# A nanobody against a Streptomycetaceae FxLYD domain-containing protein

A leucine sits in a loop of this FxLYD domain-containing protein from Streptomycetaceae, offering a hydrophobic side chain amid polar neighbours. The starting nanobody reaches it with CDR2, while CDR1 rests against a nearby strand. Every structure and binding effect described here is computed, not measured.

Target: MTAGAADSGGRIPVDVTATNHGSDTADFTVAVDFQDASGNLLDATVASVDQVGAGQSKTVTVHSNRSLSGTVSVQVASALRH

Starting nanobody: EVQLVESGGGLVQAGGSLRLSCAASGFTSSILARTWYRQAPGKEREWVAAIASSGSRGYADSVKGRFTISRDNSKNTVYLQMNSLKPEDTAVYYCNVQVLINKSTTENYWGQGTQVTVSS

Folding the sequences together gives this model.
């Protein structure tokens, strides 16, 4: 999971890659928390990575739901396979 | 159907306290985040505090040390304890809930707002 620099609206893009190690096509839901250097939660969002074929990987880009400034780190809060 | 009901607003003197509640119904276990925003007349809506499903909490710099967000998952309710209130805190406070719908779609739900007025 990779966070980029703030975009033109100040929102933080995150590239989320899901890899399907199963035998069936699956959908993945990844919860992402945005935090400052002191661990203060700044935002939370979700990435939906749908229709990932068996043995395949798929990447989606999501953004923070609001403008963020300063040092921002991203963490996976949870990940679910459907 | 998702419904959000805010309560706890009112008129209070500067230095006083209020506790806002946001009760949610119609949700499954898919709630991702709960957030309080506020909007004063003539101003844009301002992010105030959030609590993520992970339990992580965050506050705007203007309210750190004075406001505390908490939740009671058994009641699907989030609270905002507001202490040391200032006239600048006067606004309509909105509850926002981000939920995952049908495993692939997220939606944000907003309450009706509750007025908080802080007199000097």
């Amino acid at each position: 999971m990779t966070a980029g620099a703030a975009d033109s609206g100040g929102r933080i893009p995150v590239d989320v890659t899901a890899t399907n190690h199963g035998s069936d096509t699956a959908d993945f839901t990844v919860a992402v928390d945005f935090q400052d250097a002191s661990g203060n939660l700044l935002d939370a969002t979700v990435a939906s990575v749908d229709q990932v074929g068996a043995g395949q990987s798929k990447t989606v880009t999501v953004h923070s739901n609001r403008s963020l400034s300063g040092t921002v780190s991203v963490q996976v809060a949870s990940a679910l396979r459907h | 159907e998702v419904q959000l009901v805010e309560s706890g607003g009112g008129l209070v003197q500067a230095g006083g306290s209020l506790r806002l509640s946001c009760a949610a119904s119609g949700f499954t276990s898919s709630i991702l985040a709960r957030t309080w925003y506020r909007q004063a007349p003539g101003k844009e809506r301002e992010w105030v505090a959030a609590i993520a499903s992970s339990g992580s909490r965050g506050y705007a710099d203007s309210v750190k040390g004075r406001f505390t967000i908490s939740r009671d998952n058994s009641k699907n309710t989030v609270y905002l304890q507001m202490n040391s209130l200032k006239p600048e805190d006067t606004a309509v406070y909105y509850c926002n809930v981000q939920v995952l719908i049908n495993k692939s779609t997220t939606e944000n739900y907003w309450g009706q707002g509750t007025q908080v007025t802080v007199s000097s």

Numbering is sequential along each chain, not by an antibody scheme. Substitutions are always in the binder, and each candidate is compared with the reference, the best design so far.

## CDR2 and the Leu41 loop

With I51V and R57N, the binder is predicted to hold the target about as tightly as before. Binder residue 51 only grazes target Leu41, as either isoleucine or valine. Residue 57 makes a main-chain hydrogen bond with the backbone of Leu41, which asparagine preserves, so the arginine side chain seems dispensable. The starting design remains the reference.

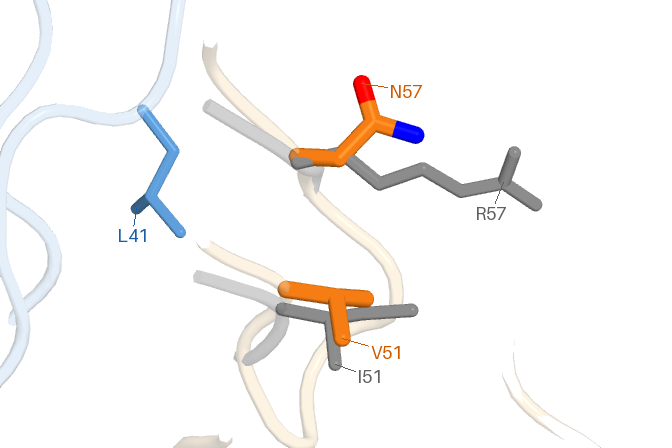
R57N and I51V beside target Leu41, with old side chains gray, new ones orange and target residues blue. Dashes in these pictures mark polar contacts in a single prediction; the text counts only contacts that most of the models share.

For the candidate carrying R57G and G58N, predicted affinity falls. In the reference, binder Gly58 lies lightly against target Asn40 and Leu41, next to the backbone bond from Arg57. The candidate has no reliable pose to inspect. Moving the glycine along by one residue may alter the main chain's preferred shape, but either change could be responsible.

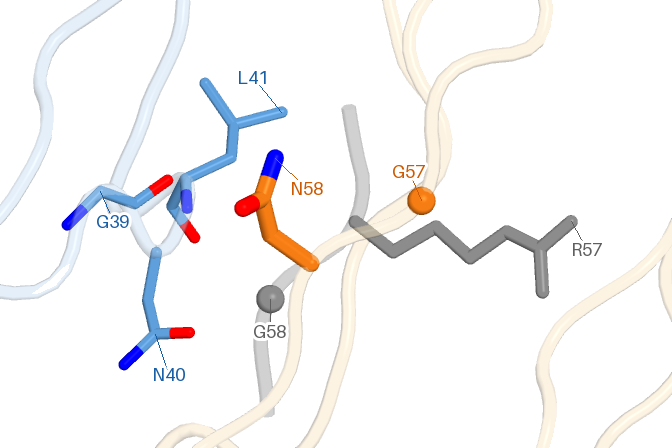
G58N and R57G near target Gly39, Asn40 and Leu41.

## The strand at Ala44 and Val46

A33L with L100I is likely to benefit binding. In CDR1, Leu33 packs against target Ala44, which the alanine hardly reached. In CDR3, residue 100 trades a glancing contact with target Thr29 for packing on Val46. Binder Leu32 also gains contacts with target Ala44 and Thr45. Aliphatic side chains suit these small nonpolar groups, and fuller coverage of the strand plausibly explains the gain. The pair enters the reference.

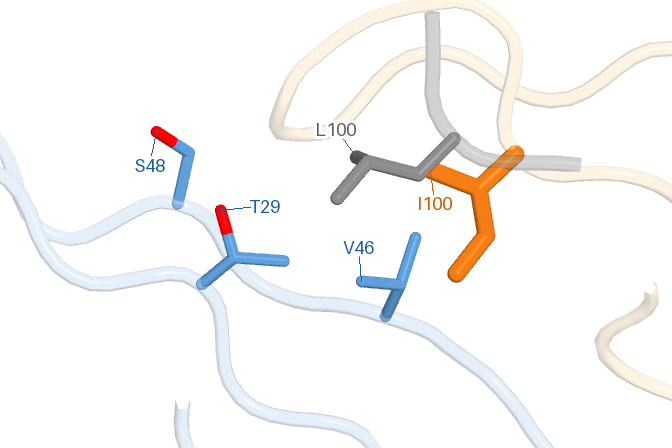
L100I with target Thr29, Val46 and Ser48.

## From Asp33 to Asn40 and beyond

Following I51V and S56D, the modelled complex is less stable. Binder Val51 still just brushes target Leu41. Asp56 keeps the serine's packing on Leu41 and hydrogen-bonds to target Gln35, but it brings a carboxylate close to that of target Asp33. Since I51V was tolerated in an earlier pair, charge repulsion is the likelier cause.

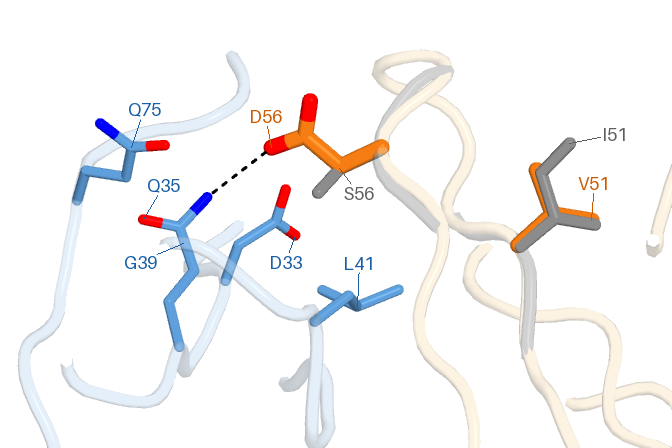
S56D and I51V with target Asp33, Gln35 and Leu41.

With A50V and G58S, the binder is expected to bind far less tightly. Binder Ala50 and Gly58 both skim target Leu41 in the reference, and Gly58 also skims Asn40. Enlarging them may crowd the loop, though the candidate yields no trustworthy pose in which to check.

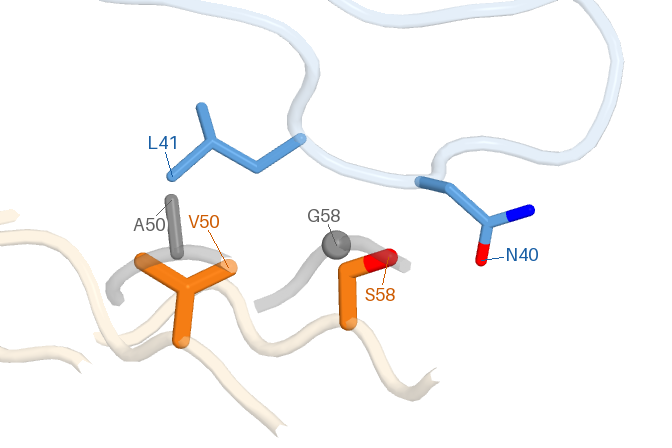
G58S and A50V beside target Asn40 and Leu41.

Combining R57M with G58S sharply lowers predicted affinity, and again the binder cannot be placed with confidence. Methionine should be able to make the backbone bond to target Leu41, as asparagine does, so suspicion falls on the loss of Gly58.

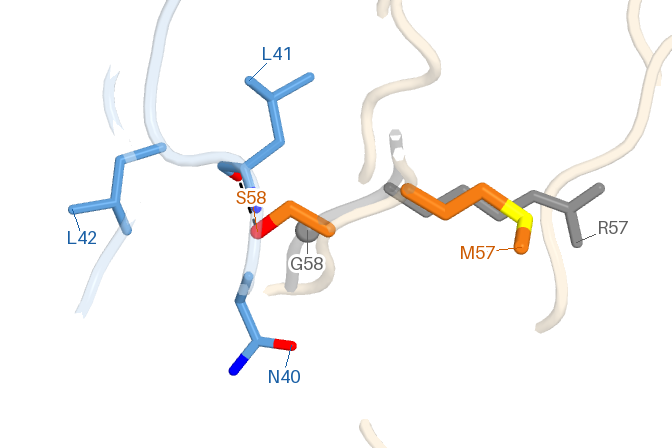
G58S and R57M with target Asn40, Leu41 and Leu42.

G58Y with K103T is likely to be very detrimental to binding. In the reference, Lys103 of CDR3 packs on target Asp27 and His82, forms a salt bridge with Asp27 and makes a backbone hydrogen bond to Thr29. Threonine is too short and uncharged to replace that salt bridge, while tyrosine puts a ring where Gly58 had no side chain. No dependable pose emerges, and the two effects cannot be separated.

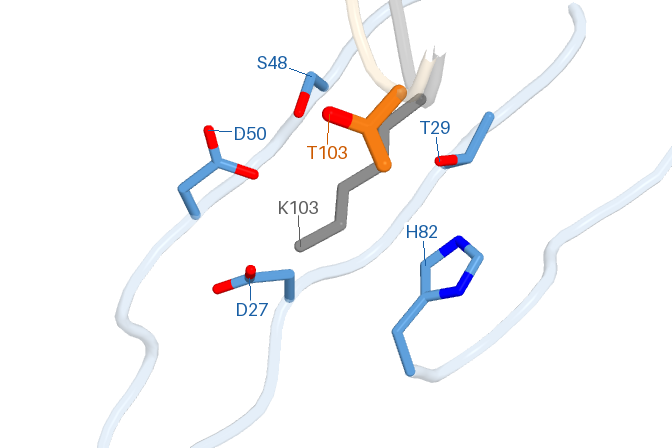
K103T, overlaid on the reference pose, with target Asp27, Thr29 and His82.

## CDR3 and CDR2 around Arg66 and Leu41

Following Q98D and S104G, the complex is predicted to be more stable. Binder Gln98 made only marginal contact with target Ala44 and Asn65, whereas Asp98 forms a salt bridge with target Arg66. Binder Tyr37 and Asn96 now hydrogen-bond to that arginine too, and Trp47 gives up its packing on Leu42 and Arg66. Gly104 loses the serine's packing on target Ser48 and merely skirts the strand. The polar network around Arg66 plausibly outweighs these losses and the closeness of Asp98 to target Asp43, although the glycine may also contribute. Both substitutions are carried forward.

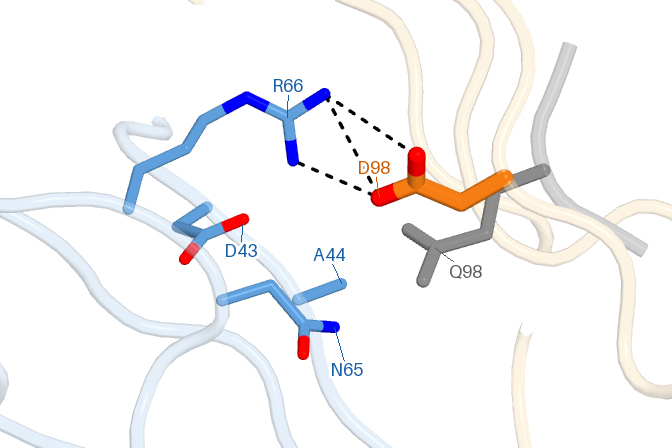
Q98D with target Asp43, Ala44, Asn65 and Arg66.

With R57D and G58R, computed binding is much weaker, and the pose is uncertain. The pair reverses the charge at binder position 57, which bonds to the backbone of target Leu41, and puts a long side chain at 58, beside Asn40. Either might disturb that close approach.

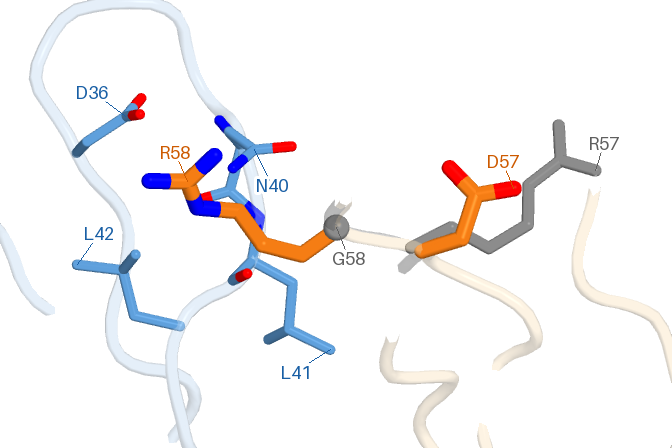
G58R and R57D, overlaid on the reference pose, near target Asp36, Asn40 and Leu41.

The candidate with T28I and I51Q roughly matches the reference in predicted affinity. Binder residue 28 has no persistent contact with the target in either form, and Gln51 is as peripheral to target Leu41 as the isoleucine was. The reference stays unchanged.

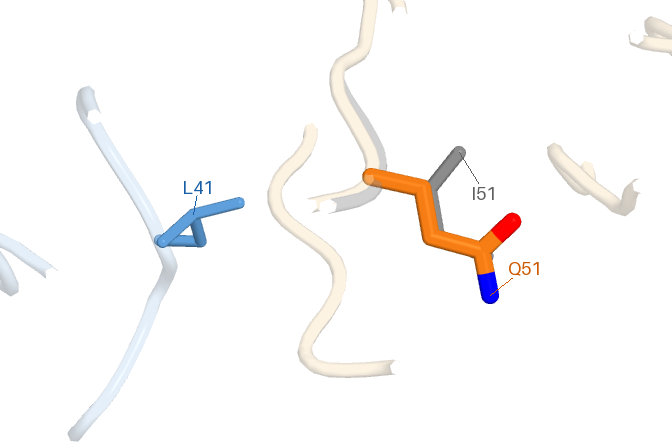
I51Q beside target Leu41.

I51Q with I101T is likely to favor binding. Gln51 again only grazes target Leu41, and binder residue 101 makes no lasting target contact before or after. The new interaction is a backbone hydrogen bond from binder Gly104 to target Ser48. Thr101 might help CDR3 settle, but the substituted residues' own contacts do not explain the gain. This candidate becomes the reference.

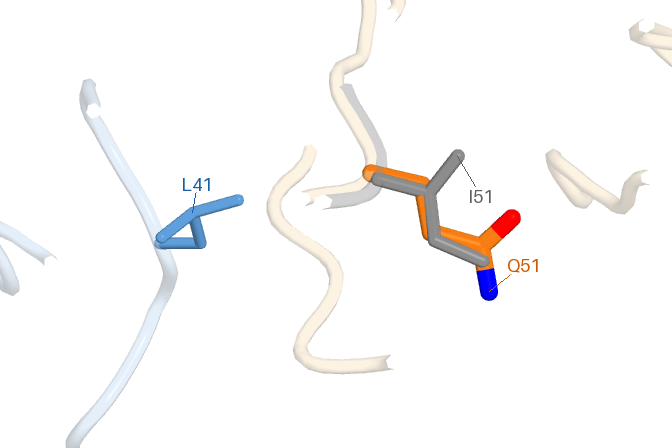
I51Q and the neighbouring target residue Leu41.

Following G58S and D98G, the modelled complex is far less stable and has no well-defined pose. Glycine at binder position 98 removes the carboxylate that pairs with target Arg66, along with any repulsion from Asp43. Because G58S also appears in other poor candidates, this does not tell us what the salt bridge is worth.

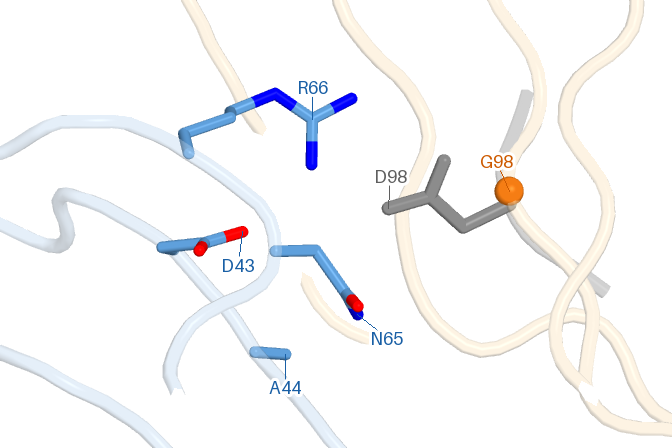
D98G, overlaid on the reference pose, with target Asp43, Asn65 and Arg66.

With G58F and D98T, the binder is predicted to hold on much more weakly. Threonine cannot supply the charge that Asp98 offers target Arg66, and phenylalanine adds bulk beside Asn40 and Leu41. With no credible pose, both remain suspects.

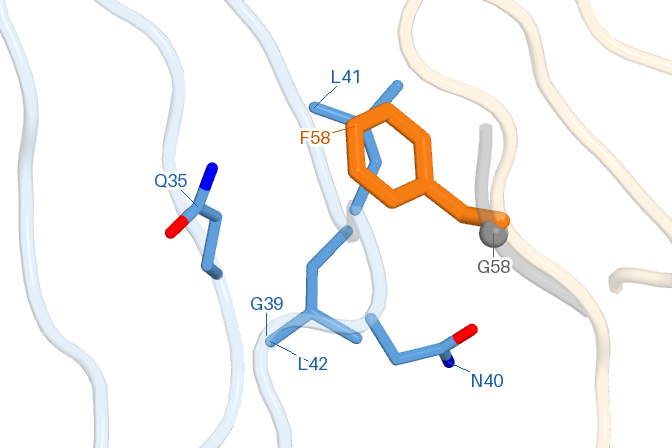
G58F, overlaid on the reference pose, with target Asn40, Leu41 and Leu42.

## CDR1 against the strand

Pairing L32T with R57Y greatly reduces predicted affinity. Binder Tyr57 retains the backbone bond to target Leu41, but Thr32 packs on Val46 instead of Ala44 and Thr45. CDR3 loses the bond from Gly104 to target Ser48, as well as Thr106's packing on Val46 and hydrogen bond to Asn65. A new bond from binder Ser56 to target Asp33 evidently does not compensate. The shorter residue 32 may change how both loops sit, though Tyr57 could share the blame.

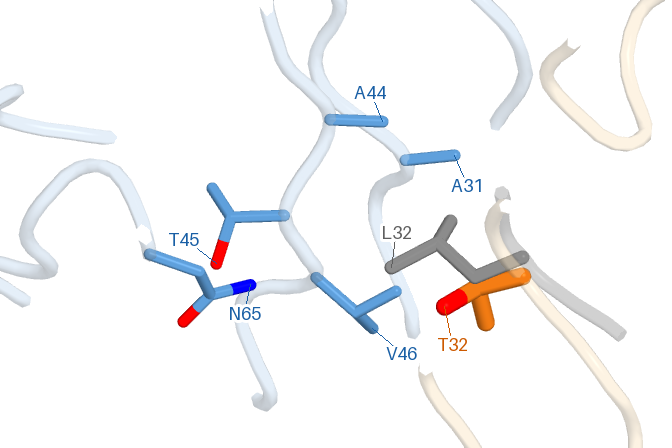
L32T with target Ala44, Thr45, Val46 and Asn65.

L32I with G58S is likely to harm binding severely. Isoleucine keeps the size of binder Leu32 but branches nearer the backbone, which could change its fit on target Ala44 and Thr45. The pose is unreliable, and the accompanying loss of Gly58 prevents a verdict on isoleucine itself.

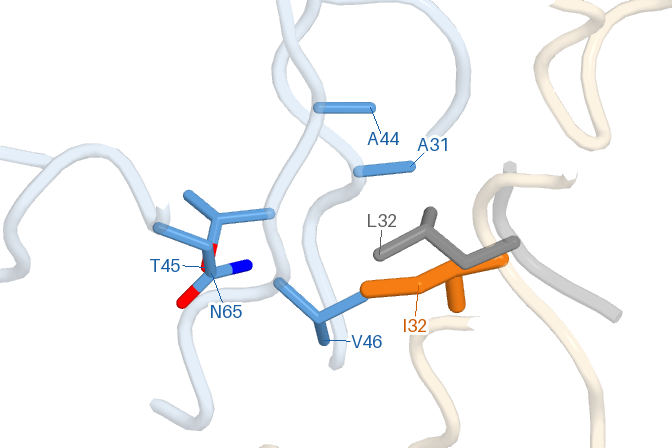
L32I with target Ala44, Thr45 and Val46.

Following L32V and T35N, the computed complex is less stable. Binder Val32 packs on target Ala44, Thr45 and Val46, and Asn35, like the threonine, scarcely reaches target Arg66. Binder Thr106 gains packing on Asn65 but loses it on Val46, and the hydrogen bonds from Asn96 to Arg66 and Gly104 to Ser48 disappear. As with Thr32, contact with Val46 coincides with losses in CDR3, hinting that β-branched residues fit poorly here.

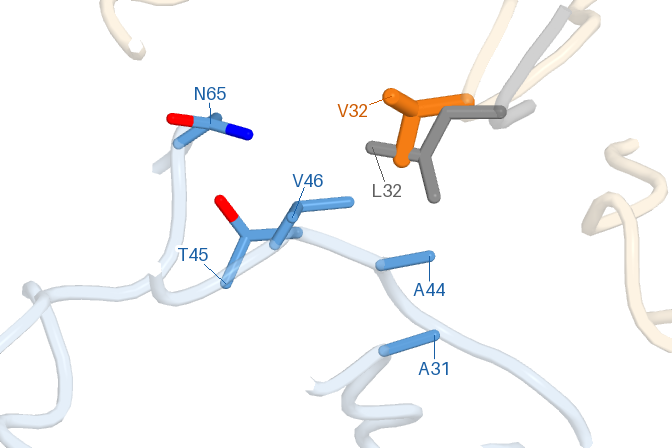
L32V with target Ala44, Thr45, Val46 and Asn65.

## The surface around Asp33

With R34W and S56R, the binder is predicted to bind more tightly. Binder Ser56 packed only on target Leu41, whereas Arg56 extends across Asp33, Gln35, Leu41 and Gln75 and forms a salt bridge with Asp33. Binder Lys103 also gains a backbone hydrogen bond to target Ser48. Residue 34 has no consistent target contact as arginine or tryptophan, though an indirect effect is possible. Charge complementarity at 56 is the natural reading, since aspartate there accompanied a loss. Both substitutions join the reference.

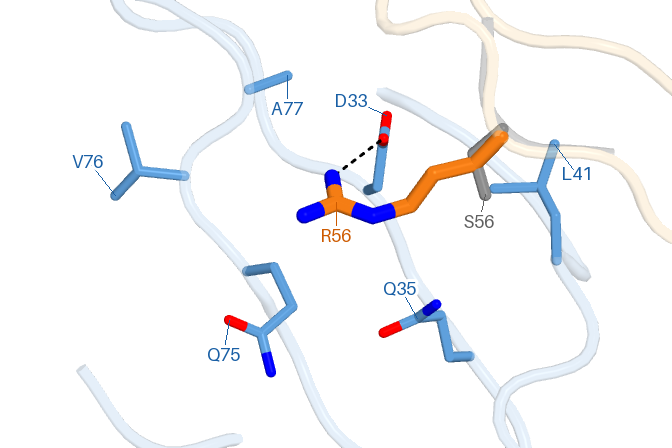
S56R with target Asp33, Gln35, Leu41 and Gln75.

For L33Y with S54K, predicted affinity drops steeply, leaving no convincing pose. In the reference, binder Leu33 packs on target Asp43 and Ala44, and Ser54 hydrogen-bonds to target Asp33. Tyrosine may be too large for its spot. Lysine, despite its complementary charge, may overshoot the serine's bond and compete with Arg56.

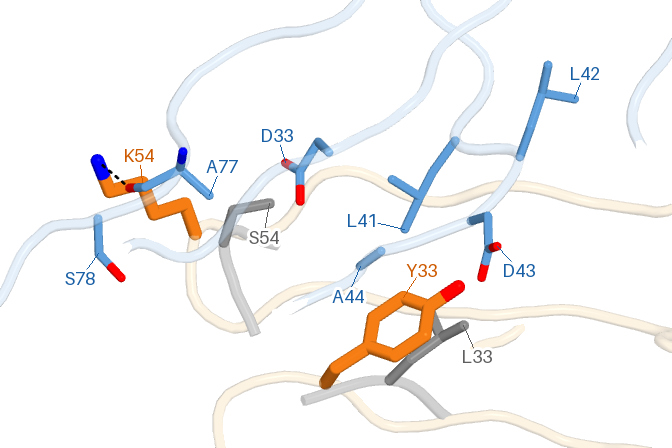
L33Y and S54K with target Asp33, Asp43 and Ala44.

R56W with G58N is likely to be strongly detrimental. Tryptophan offers a broad surface but cannot reproduce the salt bridge from binder Arg56 to target Asp33, and asparagine again replaces the glycine beside Asn40. The pose is too uncertain to show which matters more.

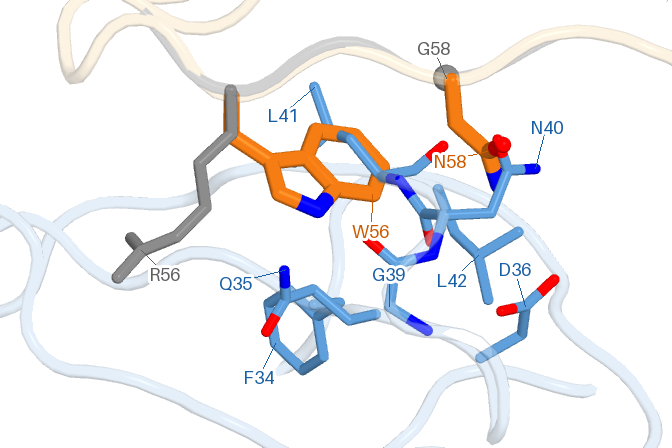
R56W and G58N, overlaid on the reference pose, with target Gln35, Asn40 and Leu41.

## What the target wants

The best design carries A33L, R34W, I51Q, S56R, Q98D, L100I, I101T and S104G. It is predicted to bind far better than the start, with a confidently modelled interface.

Final nanobody: EVQLVESGGGLVQAGGSLRLSCAASGFTSSILLWTWYRQAPGKEREWVAAQASSGRRGYADSVKGRFTISRDNSKNTVYLQMNSLKPEDTAVYYCNVDVITNKGTTENYWGQGTQVTVSS

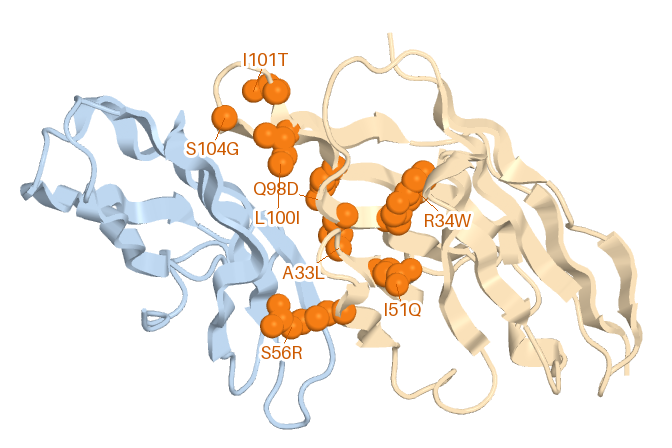
The final complex, with the target pale blue, the binder pale orange and side chains that differ from the start as orange spheres.

The predictions favor aliphatic packing along the target's strand from Asp43 to Val46, supplied by binder Leu32, Leu33 and Ile100. They also favor complementary charges at two sites. Binder Arg56 meets target Asp33, supported by a hydrogen bond from Ser54, and binder Asp98 meets target Arg66, supported by Tyr37 and Asn96. In CDR3, Lys103 and Gly104 make backbone hydrogen bonds to target Ser48, while Thr106 engages Val46 and Asn65.

At the target's Leu41 loop, binder Ala52 provides a small packing surface and residues 57 and 59 make backbone hydrogen bonds. Position 51 tolerates varied side chains, but Gly58 is best kept. Every candidate that replaces it is predicted to bind worse, although each carries a second substitution. With the same caveat, the predictions argue against an acid at 56, β-branched residues at 32, and added bulk at 33 and 54 beyond leucine and serine.